Side-chain edits to a nanobody designed against a bacterial DUF2442 domain-containing protein

The starting design was a 112-residue nanobody (VHH) that sat against a largely helical patch of a bacterial DUF2442 domain-containing protein, using its three CDR loops and part of its framework. All structures and binding effects described here were computed, and none was measured.

Target sequence: MKWIVEIINKEPYKITCKWNDNHINTVDLYSFILEKSKNVDNSYSQLINKDRFLQVKCDGSTLYWENGIKYQDIDGTLKPGPLDIAPELLYEMSIK

Starting design: EVQLVESGGGLVQAGGSLRLSCVASGITIDDHALAWYRQPPGNERDWVATIVGKDAFYADSVKGRFTVSRDNAKNTLYLQMNSLEPEDTATYYCWDYDERIWGQGTLVTVSS

Co-folded model of the target and the binder:
């Protein structure tokens, strides 16, 4: 099982990650973001903005962006939440 | 006050060419990611092309025929459409990913 323990470097649209086995590599997210951006309502489309992309953080497990999604609470109120990417998907992108 | 305004649409014979313009006002688009979409009659809005910095990306159906570009000094996004086919008939819209706004659209009709 692979997970990201920390961000070493970031630039649009590449993030250099340290993994749980201490391996360091670069995840290129450009193609992923472009594909998602074909649907303007997809939450990942916000990441095509360079400044927004660079707000990425790591929680010791994966990459996420604060307030990147909205979800409906029980009372119908929209609440902000993190937009993240599954670590397995990030690992697949990093080895290509 | 922030708006995108498309122009350059019209009626053209198959095999012909058109250049669409999308002029931004109230914002500067210098480093924005921008796109063209089109909505064929009675259909959903489809992605056509995206420009990010100097990189341009195209839907398979328009590759080799359409070219997206920008002129930052004129605050304008362009779509050069060559070798037009009847299937290209649609209302064309520009989209600014950074501002998340649409233009009003410009109609392109390609006759056989």
């Amino acid at each position: 099982m692979k997970w990201i323990v920390e961000i070493i470097n970031k630039e649009p649209y590449k993030i250099t990650c340290k993994w749980n086995d201490n391996h360091i590599n670069t995840v290129d997210l450009y193609s992923f973001i472009l594909e998602k951006s074909k649907n303007v309502d997809n939450s990942y489309s916000q990441l095509i903005n360079k400044d927004r992309f660079l707000q990425v953080k790591c929680d010791g497990s994966t990459l996420y962006w604060e307030n990147g999604i909205k979800y409906q609470d029980i009372d119908g109120t929209l609440k902000p939440g993190p937009l993240d990417i599954a670590p397995e998907l990030l690992y697949e992108m990093s080895i290509k | 006050e922030v708006q995108l305004v498309e122009s350059g649409g019209g009626l053209v014979q198959a095999g012909g060419s058109l250049r669409l313009s999308c002029v931004a006002s109230g914002i500067t688009i210098d480093d924005h990611a921008l796109a063209w979409y089109r909505q064929p009659p009675g259909n959903e809005r489809d992605w056509v092309a995206t420009i990010v910095g100097k990189d341009a990306f195209y839907a398979d159906s328009v590759k080799g025929r359409f070219t997206v570009s920008r002129d930052n000094a004129k605050n304008t996004l362009y779509l050069q459409m060559n070798s037009l086919e009847p299937e290209d008939t649609a209302t064309y819209y520009c989209w600014d990913y950074d501002e998340r706004i649409w233009g009003q659209g410009t109609l392109v009709t390609v006759s056989s």

Residues are numbered sequentially along each chain, not by an antibody scheme. In the starting model, binder Ala33 (CDR1), Val52 (CDR2) and Tyr97 (CDR3) gathered around target Ile48. Binder Asp55 and Phe57, both in CDR2, met target Tyr30, and binder Asp98 in CDR3 hydrogen-bonded to target Asn49. From the binder framework, Tyr37 hydrogen-bonded to the backbone of target Ser37 and Lys38, and Trp47 lay against that lysine. Target Val40, in a loop, was flanked by binder Tyr37, Trp95 and Trp102, while binder Arg100 reached its backbone. Each step edited the best design so far, called the reference, and was compared with it.

The binder with Y97G, in CDR3, was predicted to be a far weaker hit than the reference. The tyrosine had rested against target Ser37 and Ile48 and hydrogen-bonded to the serine's backbone. With glycine, the binder could not be placed reliably, perhaps because removing the side chain both emptied that space and loosened the loop.

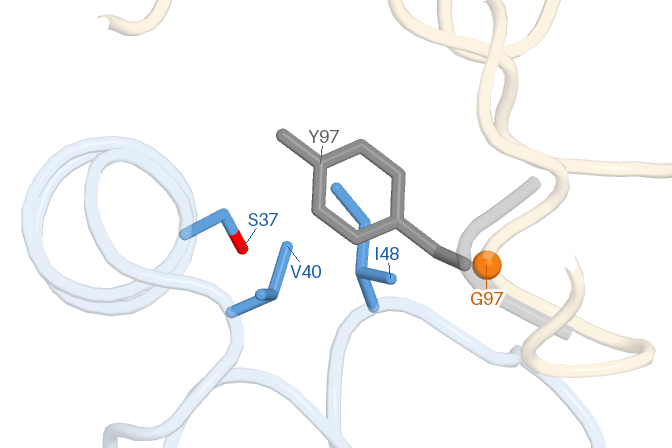
Y97G near target Ser37, Val40 and Ile48, with the old side chain in gray, the new residue in orange and target residues in blue. Each close-up shows one of several predicted models, with close polar atoms joined by dashes; the text goes by what most predictions agree on, which may be fewer bonds.

In predicted binding, the Y97V variant was severely impaired. It too gave no dependable model of the complex. Valine is hydrophobic but short and branched near the backbone, so it probably could not cover target Ser37 and Ile48 as the ring had.

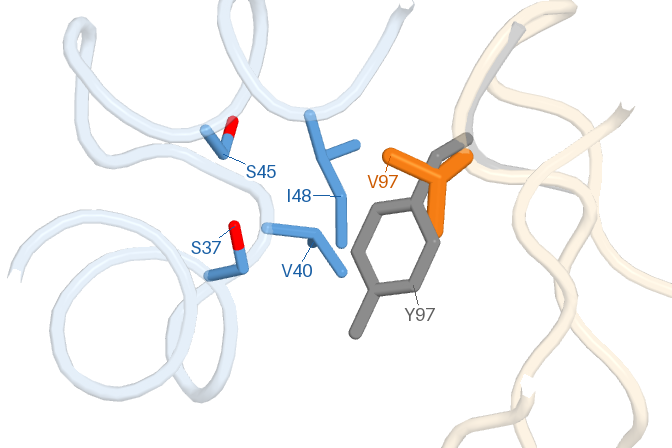
Y97V, laid onto the earlier design's pose, with target Ser37, Val40, Ser45 and Ile48.

For D31S, in CDR1, the prediction was that binding went sharply down. Binder Asp31 had only grazed target Lys50, yet the serine variant had no trustworthy bound position. A lost attraction between opposite charges may have contributed, but so faint a contact did not explain so large an effect.

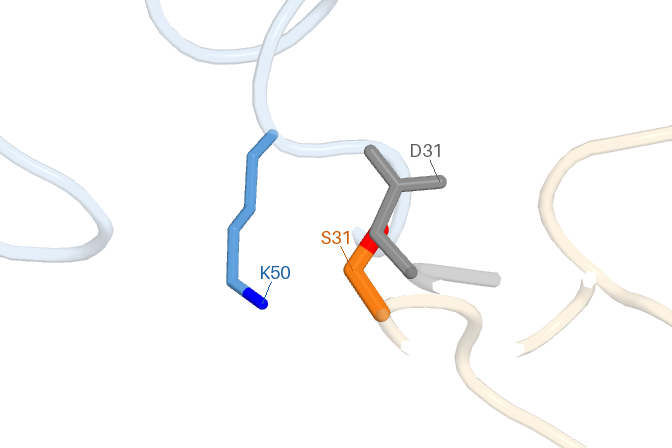
D31S on the binder, shown with target Lys50.

F57V, in CDR2, was flagged as a large predicted gain in affinity. Phenylalanine had lain against target Tyr30 and Leu34, whereas valine kept only the leucine contact. A compact hydrophobic group may have fitted this helical surface more easily than a bulky ring, although the contacts alone did not establish why. The variant became the reference.

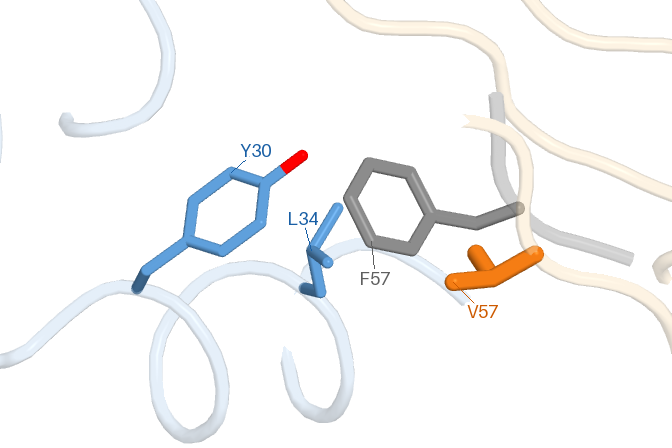
F57V beside target Tyr30 and Leu34.

Swapping in W95D, in CDR3, was expected to leave a much weaker binder. The tryptophan had offered a broad nonpolar face to target Val40, and no reliable complex emerged with aspartate. A small charged group would cover the valine poorly and be costly to shield from water.

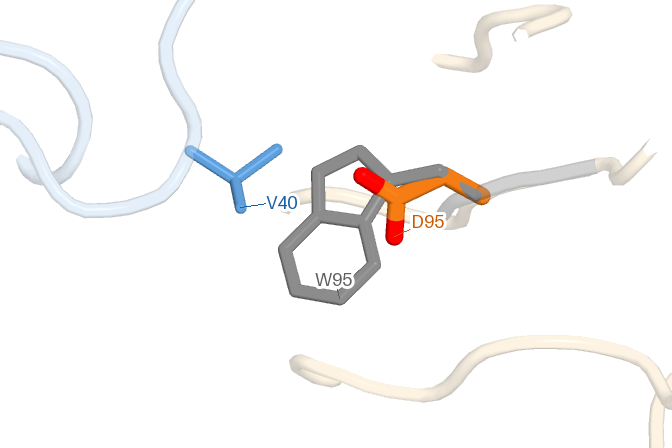
W95D, laid onto the earlier design's pose, with target Val40.

The A33W variant, set against the reference, was modelled as a weaker binder. Alanine at this CDR1 position had touched only target Ile48. Tryptophan also reached target Tyr13, Tyr30, Ile33 and Leu34, hydrogen-bonding to the first, and binder Asp31 gained a salt bridge with target Lys50. However, binder Val52 lost target Ile48, and binder Asp98 lost its hydrogen bond to target Asn49. The large ring seemed to win its contacts at the expense of the surrounding fit.

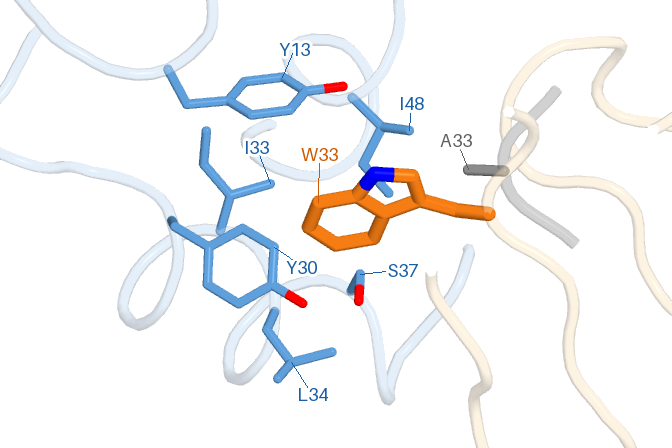
A33W among target Tyr13, Tyr30, Ile33, Leu34, Ser37 and Ile48.

The binder with R100K, in CDR3, was predicted to be a hit comparable to the reference. Arginine had hydrogen-bonded to target Ser45 and the backbone of target Val40, while lysine kept the charge but made no lasting contact. Those bonds apparently added little on balance, as can happen when water competes for the same groups. The edit was not carried forward.

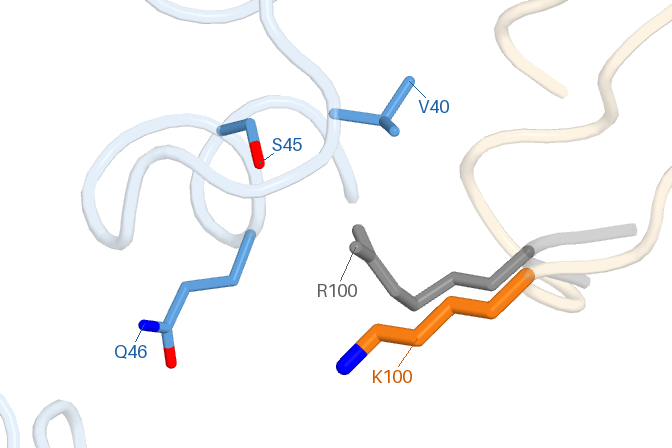
R100K near target Val40, Ser45 and Gln46.

In predicted binding, the Y97F variant was improved. Removing the hydroxyl ended the hydrogen bond to the backbone of target Ser37, but the ring stayed against that serine and target Ile48. This suggested that the ring was the useful part of tyrosine, and that the hydroxyl's bond did not repay the cost of taking it out of water. Y97F joined F57V in the reference.

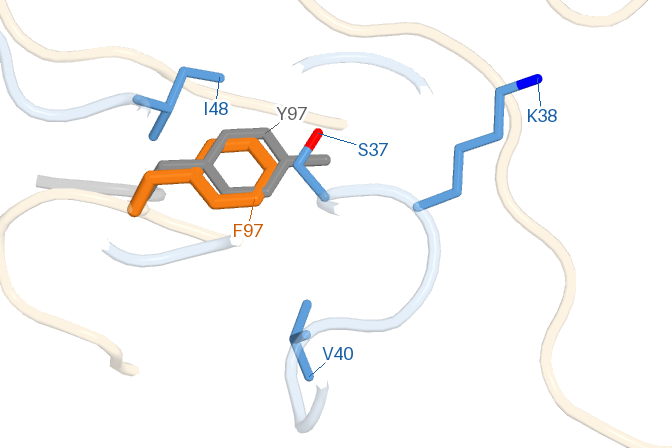
Y97F with target Ser37, Lys38, Val40 and Ile48.

For F97D, the prediction was that binding fell steeply. With aspartate in place of the ring that had covered target Ser37 and Ile48, the binder's placement became uncertain. The likely cause was lost packing together with a charge introduced beside the nonpolar isoleucine.

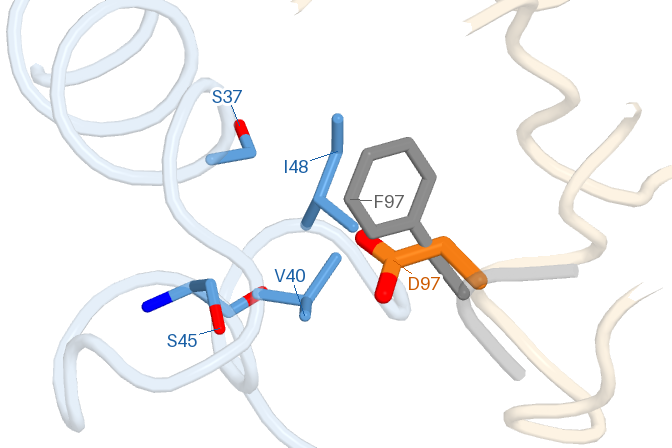
F97D near target Ser37, Val40, Ser45 and Ile48.

V52M, in CDR2, was flagged as a large predicted loss of affinity. Valine had contacted target Tyr13 and Ile48. Methionine added target Tyr30, Ile33 and Leu34, including a backbone hydrogen bond with that tyrosine, and new hydrogen bonds appeared at binder Asp31, Thr50 and Asp98. Against this, binder Tyr37 and Arg100 lost their bonds to the backbone of target Lys38 and Val40, respectively, and binder Asp98 lost its original bond to target Asn49. Such widespread changes suggested that the longer side chain had shifted the binder's seating.

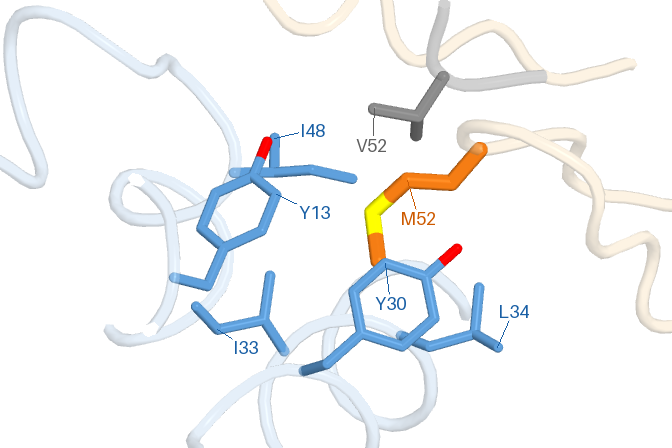
V52M among target Tyr13, Tyr30, Ile33, Leu34 and Ile48.

Swapping in W95M was expected to weaken binding greatly. Methionine only brushed target Val40, which the tryptophan had covered. Binder Tyr37 also lost its bond to the backbone of target Lys38, and binder Arg100 its bonds to target Val40 and Ser45. Hydrophobic character alone thus appeared insufficient, and the broad, rigid ring may have helped keep neighbouring contacts aligned.

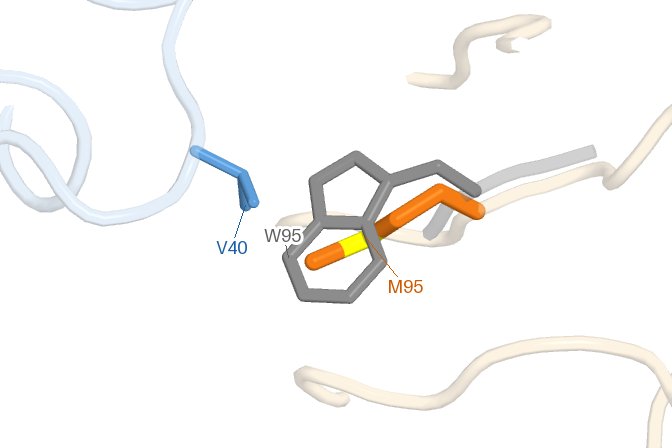
W95M on the binder, shown with target Val40.

The F97M variant, set against the reference, was modelled as a far weaker binder. Methionine still reached target Ile48 but no longer lay against target Ser37. Together with the earlier edits here, this pointed to a need for a flat aromatic ring that could span both residues.

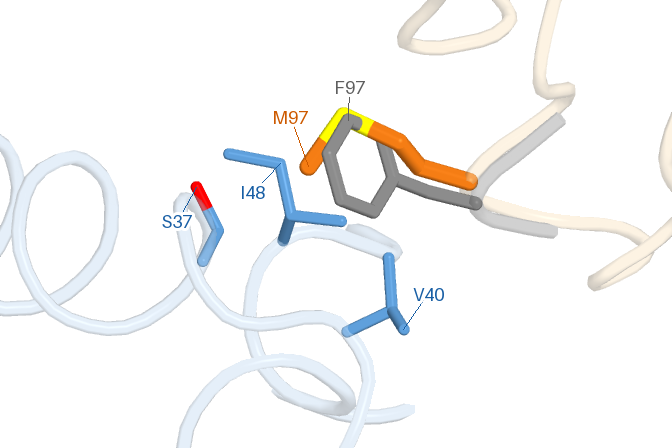
F97M beside target Ser37, Val40 and Ile48.

The binder with T50L, in CDR2, was predicted to be a much weaker hit than the reference. Threonine had made glancing contact with target Leu34 and Ile48, and leucine skimmed only the former. Binder Tyr37 lost its bond to the backbone of target Lys38 and its contact with target Val40, while binder Asp55 no longer rested on target Tyr30. The added bulk seemed to disturb the interface without adding useful packing.

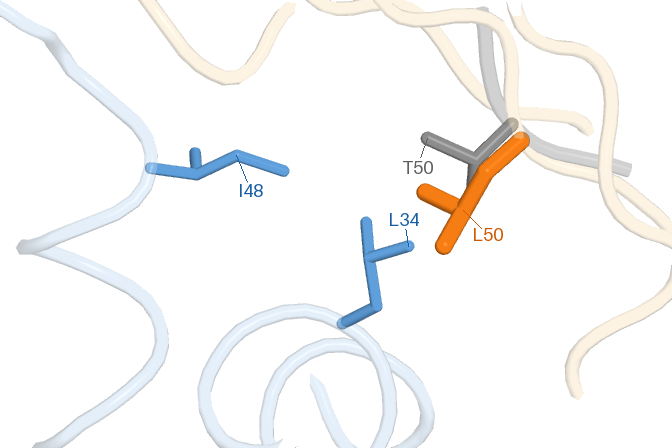
T50L near target Leu34 and Ile48.

In predicted binding, the T50I variant was impaired. Unlike threonine, isoleucine settled against target Ser37 and Lys38, but binder Tyr37 suffered the same losses as in the previous step, and binder Arg100 lost its bond to target Ser45. Isoleucine branches as threonine does, which may explain why it cost less than leucine, but the smaller polar residue remained preferable.

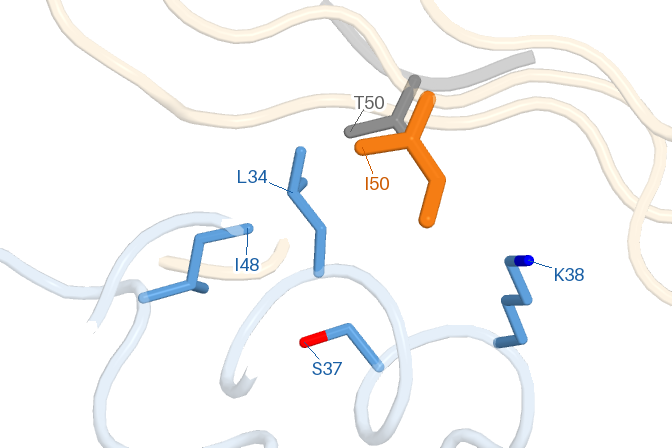
T50I with target Leu34, Ser37, Lys38 and Ile48.

For V52W, the prediction was that binding dropped sharply. Valine had fitted against target Tyr13 and Ile48, whereas tryptophan yielded no convincing bound arrangement. As with methionine, the position seemed to have little room for a larger side chain.

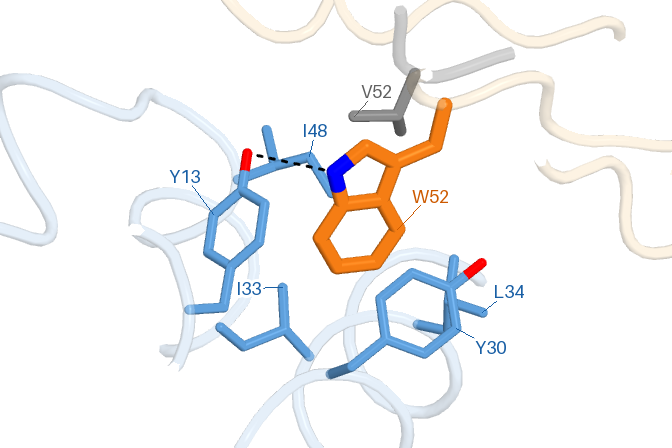
V52W among target Tyr13, Tyr30, Ile33, Leu34 and Ile48.

D31Y was flagged as a large predicted loss of affinity. Neither the reference's aspartate nor the new tyrosine held a persistent contact with the target, so the contacts offered no explanation. Since serine had also fared badly, aspartate may have mattered indirectly, through its charge or the shape of CDR1.

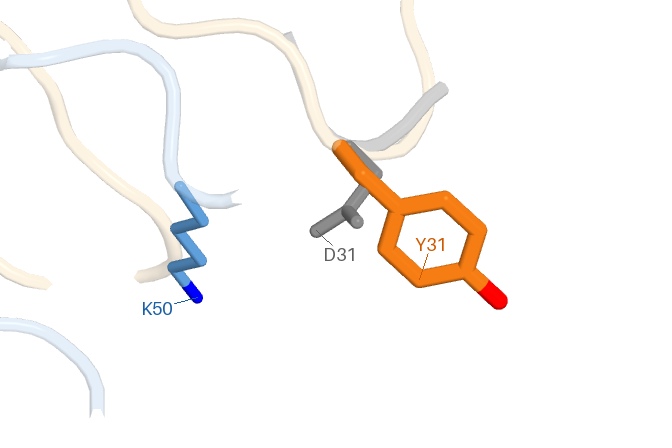
D31Y on the binder, shown with target Lys50.

Swapping in A33P and D98N together was expected to give a stronger binder. In CDR1, proline rested on target Ile48 as alanine had. In CDR3, asparagine kept the hydrogen bond to target Asn49 and also packed against it. Proline may have stiffened its loop with little added bulk, and a neutral amide may have suited the target asparagine, but neither edit was tried alone, so neither could be given the credit. Both entered the reference.

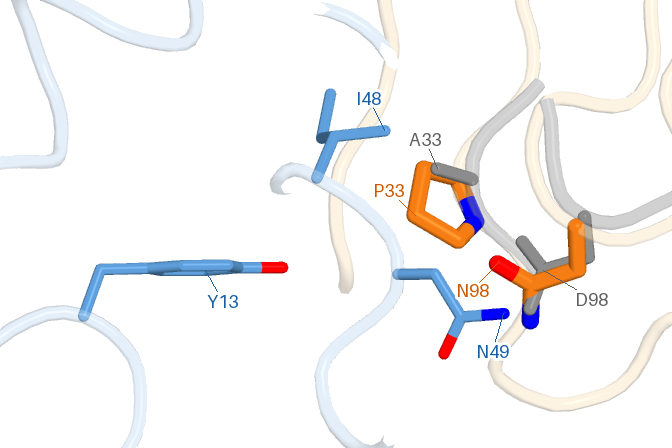
A33P and D98N with target Tyr13, Ile48 and Asn49.

The variant carrying V52D and F97L, set against the reference, was modelled as a far weaker binder. Binder Val52 had by then been contacting target Tyr30 and Ile48, and binder Phe97 target Ser37 and Ile48. The variant could not be positioned with confidence. A charge beside a hydrophobic patch and the loss of the ring were both plausible causes, and this step did not separate them.

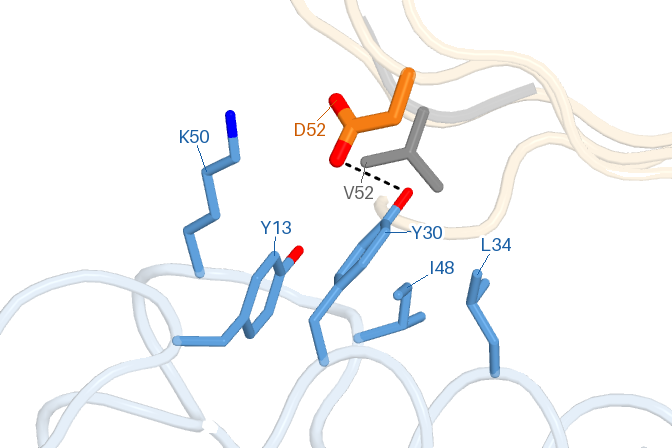
V52D near target Tyr13, Tyr30, Leu34, Ile48 and Lys50.

The best design overall carried A33P, F57V, Y97F and D98N. It was predicted to bind far better than the starting design, and its interface was modelled with confidence.

Final design: EVQLVESGGGLVQAGGSLRLSCVASGITIDDHPLAWYRQPPGNERDWVATIVGKDAVYADSVKGRFTVSRDNAKNTLYLQMNSLEPEDTATYYCWDFNERIWGQGTLVTVSS

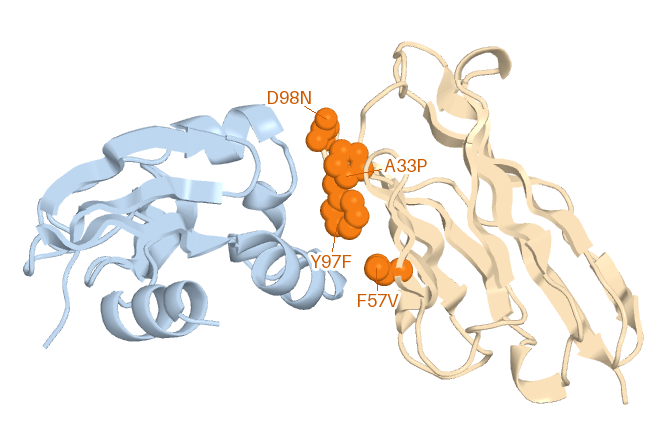
The whole final complex, with the target in pale blue, the binder in pale orange and the side chains that differ from the start as orange spheres.

Taken together, the predictions favored closely fitted nonpolar side chains around target Ile48 and Val40. At the isoleucine, that meant an aromatic ring at binder position 97, preferably phenylalanine, a compact valine at 52 and a small residue at 33. Proline at 33 was favored in combination with binder Asn98, which faced target Asn49. At target Val40, the predictions favored tryptophan at binder position 95, alongside binder Tyr37 and Trp102. Binder Tyr37 was never edited, but its hydrogen bond to the backbone of target Lys38 disappeared in several variants predicted to be weaker, so it appeared worth preserving. Elsewhere on the binder, valine was preferred to phenylalanine at 57, Thr50 and Asp31 were best retained despite their scant contacts, and position 100 accepted arginine or lysine.

The predictions disfavored removing the rings at binder positions 95 and 97, placing aspartate against the target's hydrophobic residues, and putting bulky side chains at binder positions 33, 50 or 52. Larger side chains often touched more of the target while displacing existing contacts, and the predictions favored keeping that existing fit.